The target is a YqcC-like domain-containing protein from Gammaproteobacteria.

Target sequence: MMHQQVAVLLSQIEIELKNLQLWSVVPPSAEALASQAPFCCDTMPLEHWLQFIFIPRMGALVEGRLPLPVSIAVCPIAEEAFAPVTEEKLKLINRIADLDQLLSGKRIQQSARC

Starting nanobody, numbered sequentially along the chain: QVQLVESGGGLVQAGGSLRLSCAASGSVFSGYVMGWYRQAPGKQRELVAAIIASIPLPYADSVKGRFTISRDNAKNTVYLQMNSLKPGDTAVYYCNLKRYGASHSESYWGQGTQVTVSS

Backbone model:
């Protein structure tokens, strides 16, 4: 079931963010969270957008059985934001690419795979 | 540690409008997902609309184009503007506040407010 598979990938992304010490205990300000720029790129680093906006948004869609996005490409943005993509970062990048592939049917990834 | 107080429900004729409010008190920050669920008699509770910070999530298909969620982060209050109401919208509407994360979630519910749409 696609919603359950998304839930698993969101959990794995959270784990990898924590393993890289990118999971923050301090939330962004209300103003930062209200950014209308793509990925809130003008107010926060990508890992905060993942933690405080993307994961909660996707989690709510899964729980509510609402339509999931079918046209996403987070992996290219993640490869740029986390450049250089070292071996320790590959697990995170792979899980994000897996999510792109699951939802959009496409995997745009330049970093090393399996 | 978080309390939610709903208001604004009532009886309205089909085609009418209502605005629900939910005020949150306690340790709340704008990164929580706030939303509205509804439950009609004999049916399962369903998500109607949710918002994170000031950006709404996609609405349930049954209310798209008729309901609008908004949030006043300074007051920790979420609103649901319900227009073009139909008898099928009759339900108890519950405010919900959640923090999502893979390793834990935190969820709070209001007591509910009745919305009744007569034909």
């Amino acid at each position: 079931m696609m919603h359950q598979q998304v839930a698993v990938l969101l959990s794995q992304i959270e784990i990898e963010l924590k393993n890289l010490q990118l999971w923050s205990v301090v939330p962004p300000s209300a103003e930062a969270l209200a950014s209308q720029a793509p990925f809130c790129c003008d107010t926060m680093p990508l890992e905060h957008w993942l933690q405080f906006i993307f994961i909660p948004r996707m989690g709510a869609l899964v729980e509510g059985r609402l339509p999931l996005p079918v046209s996403i490409a987070v992996c290219p943005i993640a490869e740029e934001a986390f450049a250089p993509v070292t071996e320790e970062k590959l697990k995170l990048i792979n899980r994000i690419a897996d999510l792109d592939q699951l939802l959009s049917g496409k995997r745009i990834q330049q970093s090393a795979r399996c | 540690q978080v309390q939610l107080v709903e208001s604004g429900g009532g009886l309205v004729q089909a085609g009418g409008s209502l605005r629900l409010s939910c005020a949150a008190s306690g340790s709340v920050f704008s990164g929580y997902v706030m939303g509205w669920y509804r439950q009609a008699p004999g049916k399962q509770r369903e998500l109607v609309a949710a918002i994170i910070a000031s950006i709404p999530l996609p609405y349930a298909d049954s209310v798209k184009g008729r309901f609008t969620i908004s949030r006043d982060n300074a007051k920790n209050t979420v609103y649901l503007q319900m227009n073009s109401l139909k008898p099928g919208d009759t339900a108890v509407y519950y405010c919900n506040l959640k923090r999502y994360g893979a390793s834990h979630s935190e969820s709070y519910w209001g007591q509910g407010t009745q919305v009744t749409v007569s034909s």

Every structure and binding outcome here is a computed prediction, not a measurement.

## Variant 1: CDR1 and CDR2

S30T/A53M/L57F ranks lower than the starting nanobody, our first incumbent. All three side chains grow, but neither design settles into a reliable pose on the target, so contacts cannot explain the difference.

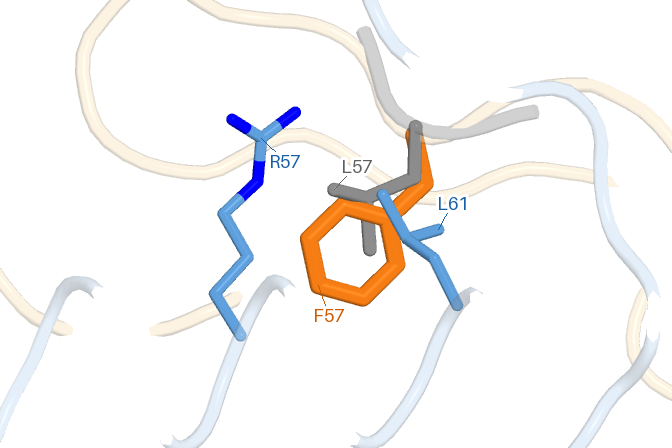
L57F near target Arg57 and Leu61, with the old binder laid onto the new pose, the old side chain gray, the new one orange and target residues blue. The close-ups each come from a single predicted structure, whose polar contacts are dashed; a bond that most other predictions lack is treated as absent in the text.

## Variant 2: CDR2 and CDR3

L57Y/Y100R is predicted to bind more weakly. It adds an aromatic ring to CDR2 and trades one in CDR3 for a positive charge. The placement remains too uncertain to interpret.

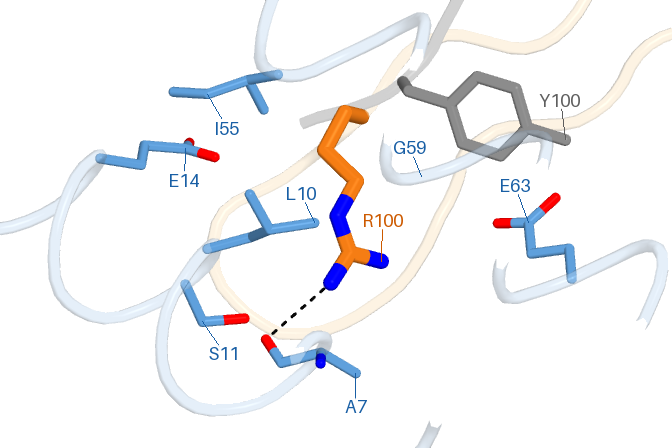
Y100R with target residues including Glu14, Ile55, Gly59 and Glu63.

## Variant 3: Neighbors in CDR3

G101T/A102G ranks higher and becomes the incumbent. A well-defined pose now appears. The binder's Thr101 hydrogen-bonds to target Glu14 and rests against Trp23, while the backbone of its Gly102 hydrogen-bonds to Glu14 and to the backbone of target Ser11.

Threonine supplies a hydroxyl suited to a carboxylate, and glycine may let the loop lie close to the helix. Because they arrive together, neither can take sole credit.

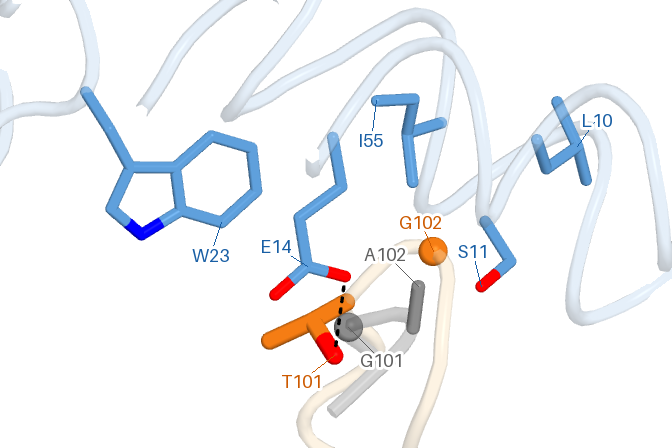
G101T and A102G with target Leu10, Ser11, Glu14, Trp23 and Ile55.

## Variant 4: Across CDR2

I52M/I55D/L57W ranks far lower, and the pose becomes unreliable. In the incumbent, binder Ile52 packs against target Ile53 and Pro56, binder Leu57 lies against target Arg57 and Leu61, and binder Ile55 only grazes that arginine. Reshaping this largely hydrophobic patch while adding a charge may be too disruptive.

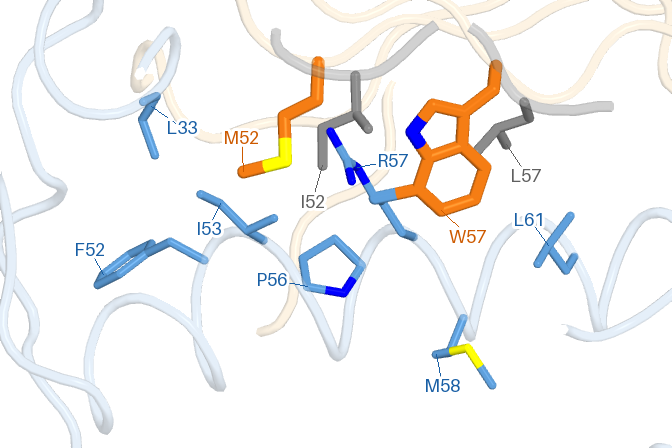
I52M and L57W with target residues including Ile53, Pro56, Arg57 and Leu61.

## Variant 5: Two aromatic rings

With L57W/G102F, predicted binding is weaker. Binder Trp57 keeps the leucine's partners, but Phe102 gives up the glycine's hydrogen bonds and packs against target Ala7, Leu10 and Gly59.

The pose shifts, gaining framework contacts while binder Phe29 leaves target Leu33 and Phe52. A plausible reading is that the ring at 102 pushes CDR3 out of its close fit.

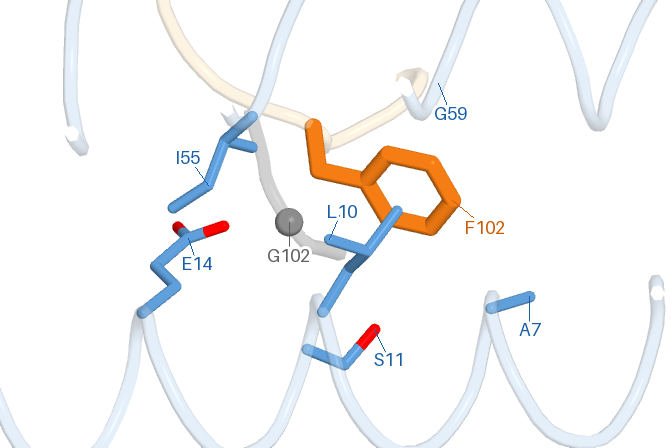
G102F with target residues including Ala7, Leu10, Ser11, Glu14 and Gly59.

## Variant 6: A CDR2 proline

P58V alone ranks far below the incumbent and leaves no dependable pose. The binder's Pro58 had packed against target Leu61. Valine is also hydrophobic, so the loss probably reflects proline's shape or the restraint its ring puts on the backbone.

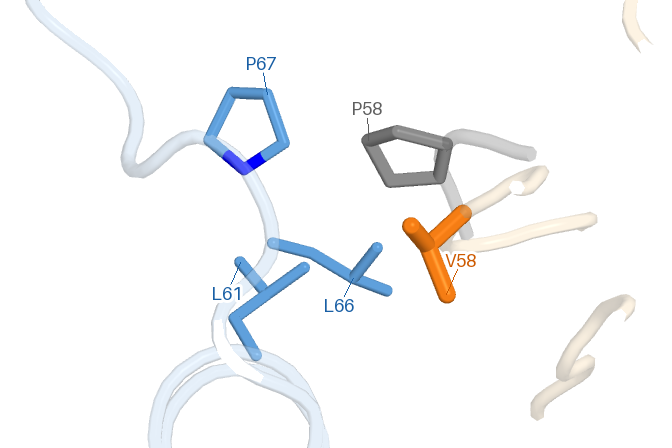
P58V near target Leu61, Leu66 and Pro67, with the variant laid onto the earlier design's pose.

## Variant 7: All three loops

G31E/I52P/Y100A is predicted to bind much more weakly, with no clear placement. The incumbent's Tyr100 lies along target Pro56, Gly59, Ala60 and Glu63 and hydrogen-bonds to that glutamate, a role alanine cannot fill. However, proline also alters the binder's hydrophobic position 52, and Glu31 adds charge where glycine brushed target Leu33 and Phe52. Any of these could contribute.

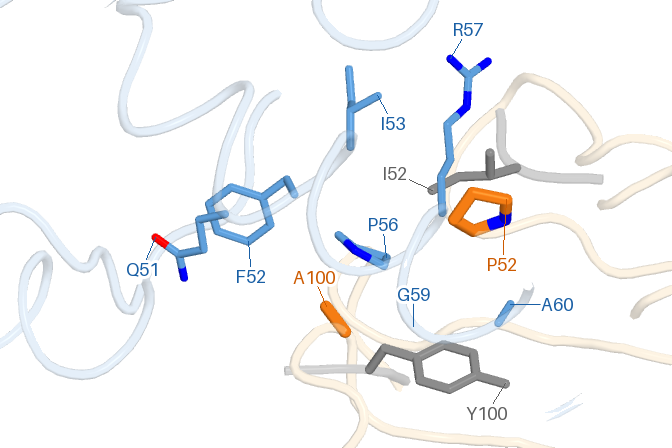
Y100A and I52P with target residues including Ile53, Pro56, Gly59 and Ala60.

## Variant 8: CDR1 and the CDR3 tyrosine

The ranking drops sharply for F29S/S30G/Y100W, and the pose is again uncertain. Binder Phe29 had packed against target Pro27, Leu33 and Phe52, and Ser30 against target Ala30. Both shrink, while the bulkier Trp100 lacks the hydroxyl that tyrosine offers target Glu63. This variant cannot separate those effects.

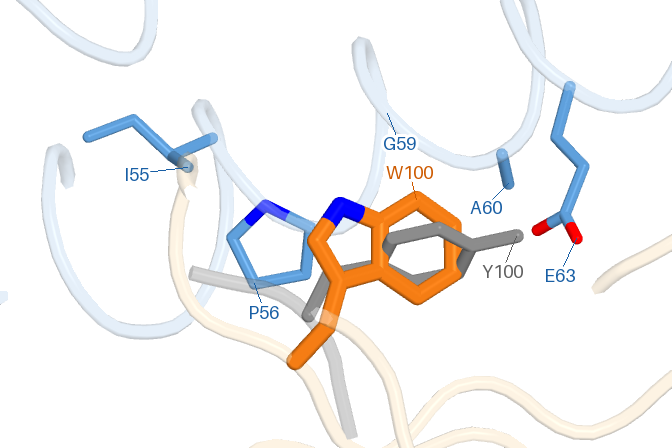
Y100W with target Ile55, Pro56, Gly59, Ala60 and Glu63.

## Variant 9: Two methionines

V33M/L57M ranks much lower and cannot be placed reliably. The incumbent's Val33 sits against target Pro56 and Ala60, and its Leu57 against target Arg57 and Leu61. Methionine preserves the hydrophobic character, which suggests that the compact, branched shape matters at one or both positions.

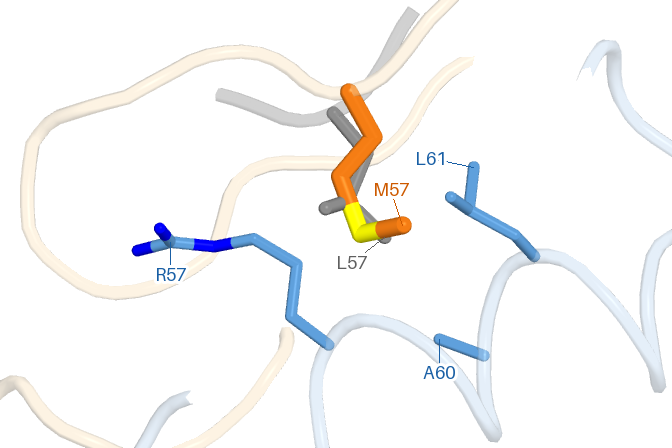
L57M with target Arg57, Ala60 and Leu61.

## Variant 10: Branched side chains in CDR2

I52T/L57I is predicted to bind more weakly. Binder Ile57 retains the leucine's partners, but Thr52 exchanges target Ile53 and Pro56 for Arg57, and binder Phe29 loses target Leu33. The smaller, more polar threonine may cover the hydrophobic patch less well.

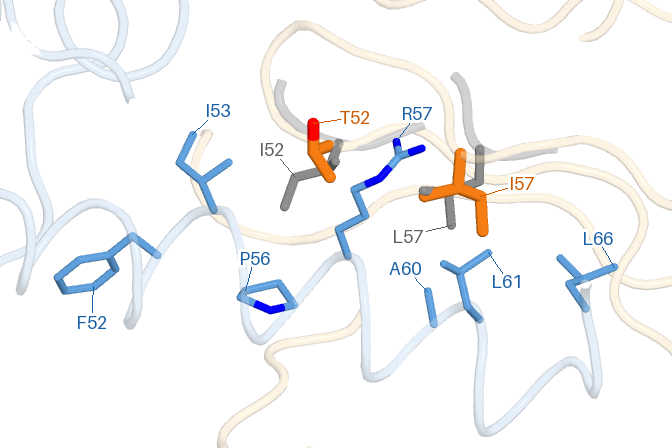
I52T and L57I with target residues including Ile53, Pro56, Arg57 and Leu61.

## Variant 11: CDR1 and late CDR3

V33A/S105N ranks lower. The binder's Ala33 makes no lasting contact where valine met target Pro56 and Ala60, and its Ile52 moves from target Ile53 to Arg57. Binder position 105 only skims target Glu63 either way, so lost packing at 33 is the likelier explanation.

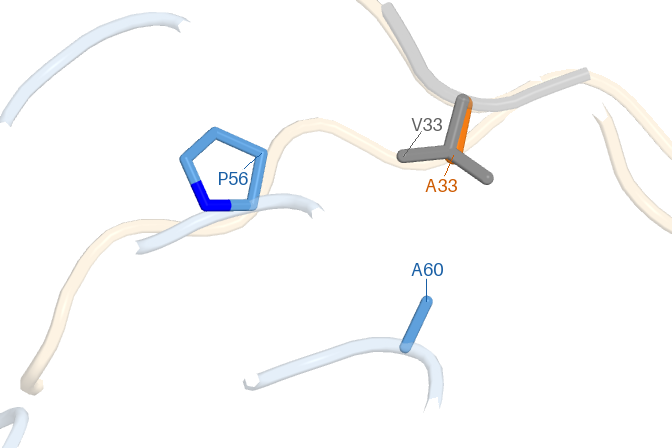
V33A with target Pro56 and Ala60.

## Variant 12: Lysine at 52

For I52K, predicted binding is far weaker, and no convincing pose remains. Lysine puts a positive charge where the binder's isoleucine met nonpolar target Ile53 and Pro56. The cost of burying that charge, or repulsion from nearby target Arg57, could account for the result.

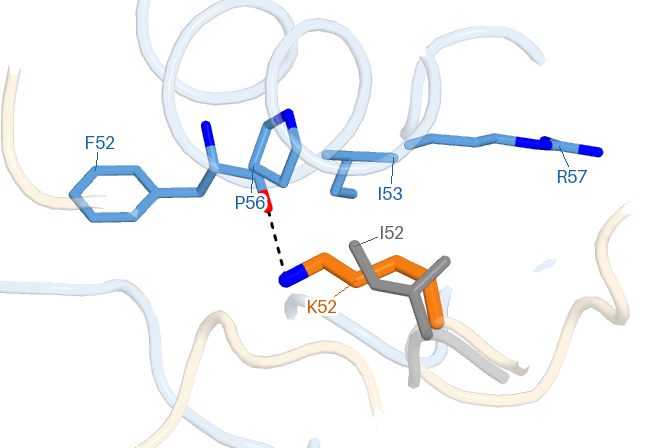
I52K with target Phe52, Ile53, Pro56 and Arg57.

## Variant 13: Leucine at 52

I52L is predicted to bind more tightly and takes over as the incumbent. Binder Leu52 keeps target Ile53 and trades Pro56 for Arg57. Threonine also reached that arginine, so the new contact alone is an unlikely explanation. Leucine probably fits better because it retains isoleucine's hydrophobic bulk while branching farther from the backbone.

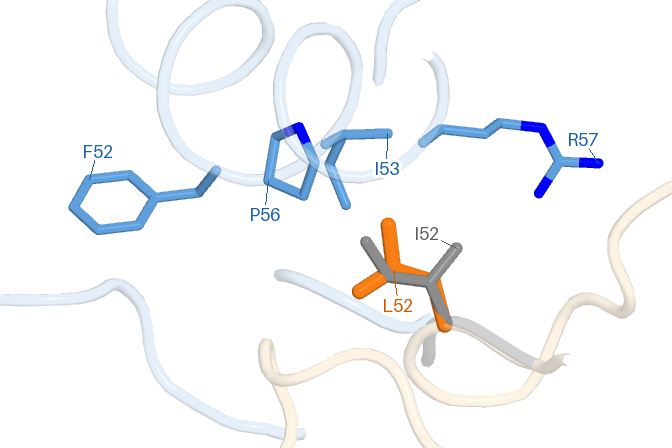
I52L with target Phe52, Ile53, Pro56 and Arg57.

## Variant 14: Three polar side chains

F29S/I55Q/S103T ranks about level with the incumbent, which stays. Binder Ser29 loses the phenylalanine's packing, and Gln55 remains at the edge of the interface. Thr103 keeps serine's hydrogen bonds to target Glu14 and adds contact with Leu10.

Elsewhere, binder Ser30 gains a hydrogen bond to the backbone of target Pro28, while binder Thr101 loses its bond to Glu14. Gains and losses may roughly cancel.

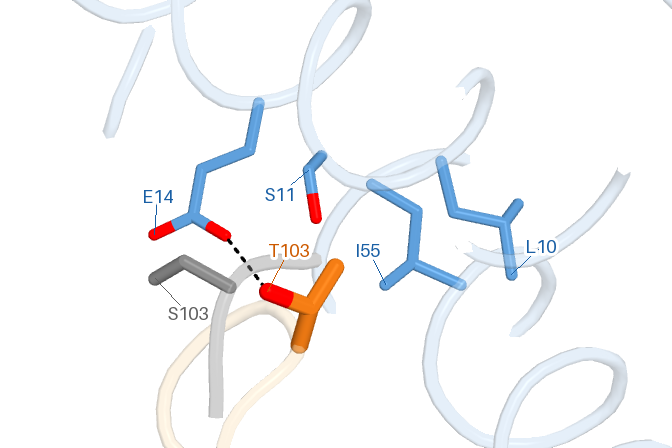
S103T with target Leu10, Ser11, Glu14 and Ile55.

## Variant 15: Aspartate at 103

On its own, S103D ranks lower. Binder Asp103 keeps the backbone hydrogen bond to target Glu14, but replaces serine's bonding hydroxyl with a negative charge beside that glutamate. Repulsion probably unsettles the loop: binder Thr101 loses target Glu14 and Trp23, and Gly102 loses its bond to target Ser11.

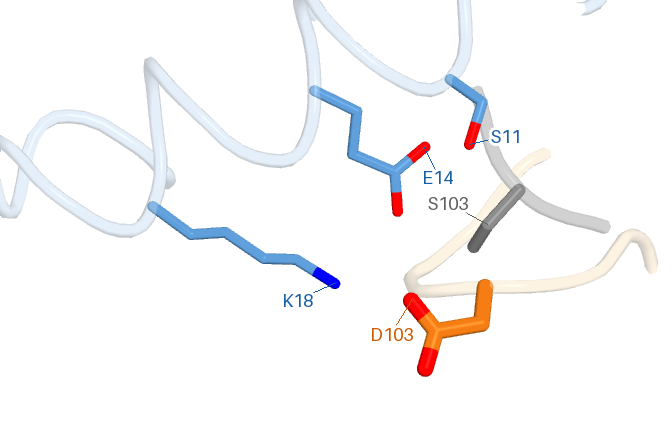
S103D with target Ser11, Glu14 and Lys18.

## Variant 16: Positions 52 and 100

L52I/Y100E is predicted to bind much more weakly, without a trustworthy pose. Binder Ile52 supported a clear pose earlier, which points to Glu100 as the main problem. It removes the ring that lay along the target helix and likely brings a negative charge toward target Glu63, tyrosine's hydrogen-bond partner.

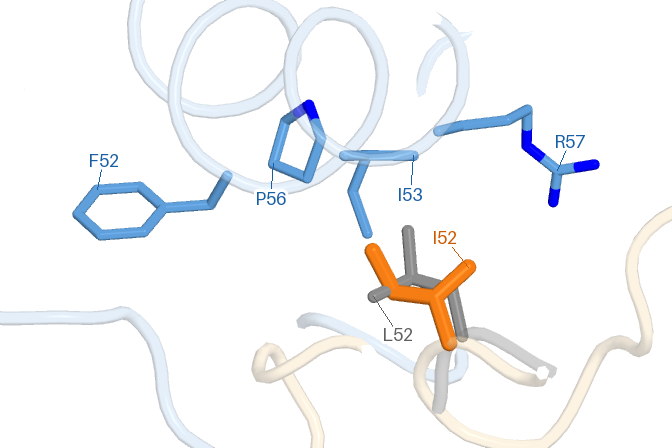
L52I with target Phe52, Ile53, Pro56 and Arg57.

## Variant 17: CDR1 and the edge of CDR2

F29S/G31A/I55Q ranks higher and is the new incumbent. Binder Ala31 packs against target Phe52, which glycine only brushed. Ser29 makes just glancing contact with target Pro27 and Leu33, and Gln55 still only grazes target Arg57. Binder Leu52 gains target Pro56, while framework Leu47 loses target Gly64.

Alanine's methyl group against an aromatic ring is a plausible source of the gain. Variant 14 shared the other two changes and ranked level, but it also carried S103T, so G31A is not isolated.

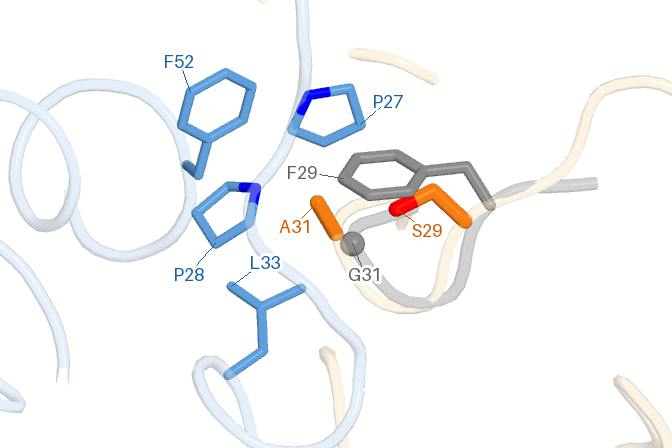
F29S and G31A with target Pro27, Pro28, Leu33 and Phe52.

## Variant 18: Smaller side chains

S30G/S54G/H104S ranks below the incumbent. Binder position 30 stays marginal, and neither 54 nor 104 has a steady target contact before or after. New contacts even appear, including a salt bridge from binder Lys98 to target Glu63. The contacts do not explain the drop, though the added glycines may loosen the loops.

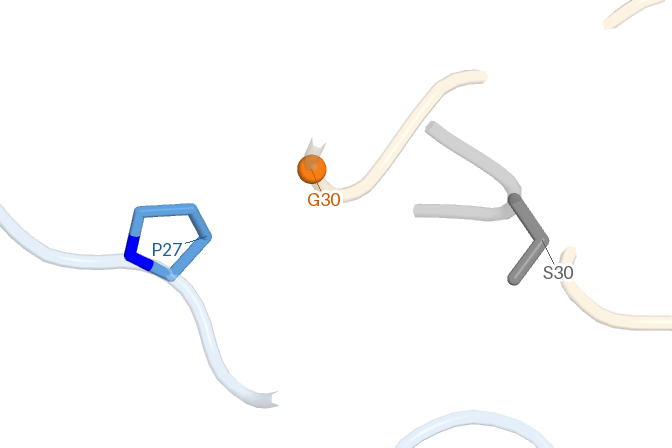
S30G near target Pro27, with the old binder laid onto the new pose.

## What this target wants

The best design is variant 17, which carries F29S/G31A/I52L/I55Q/G101T/A102G. It ranks far higher than the start and has a confidently predicted interface.

Final sequence: QVQLVESGGGLVQAGGSLRLSCAASGSVSSAYVMGWYRQAPGKQRELVAAILASQPLPYADSVKGRFTISRDNAKNTVYLQMNSLKPGDTAVYYCNLKRYTGSHSESYWGQGTQVTVSS

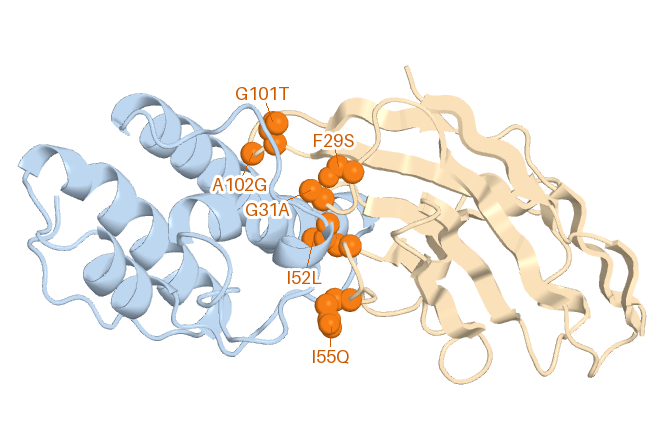
The final complex, with the target pale blue, the binder pale orange and side chains that differ from the start as orange spheres.

In CDR3, the predictions favor a close, uncharged fit around target Ser11 and Glu14, using Thr101, Gly102 and a small hydroxyl-bearing residue at 103. Binder Tyr100 adds a ring along the target helix from Pro56 to Glu63, plus a hydrogen bond to that glutamate. Every variant that replaces it ranks lower, though each also carries other changes.

Across the neighboring hydrophobic surface, the predictions favor compact nonpolar side chains. Binder Ala31 meets target Phe52, Val33 meets Pro56 and Ala60, and Leu52 meets Ile53, Pro56 and Arg57. The binder's Leu57 and Pro58 cover target Leu61. At the margins, binder positions 29 and 55 tolerate polar residues.

The clearest things to avoid, by these predictions, are a positive charge at binder position 52, a negative charge at 100 or 103, and the loss of Pro58. Combined changes also argue against bulk at 102 and against either enlarging or trimming Val33.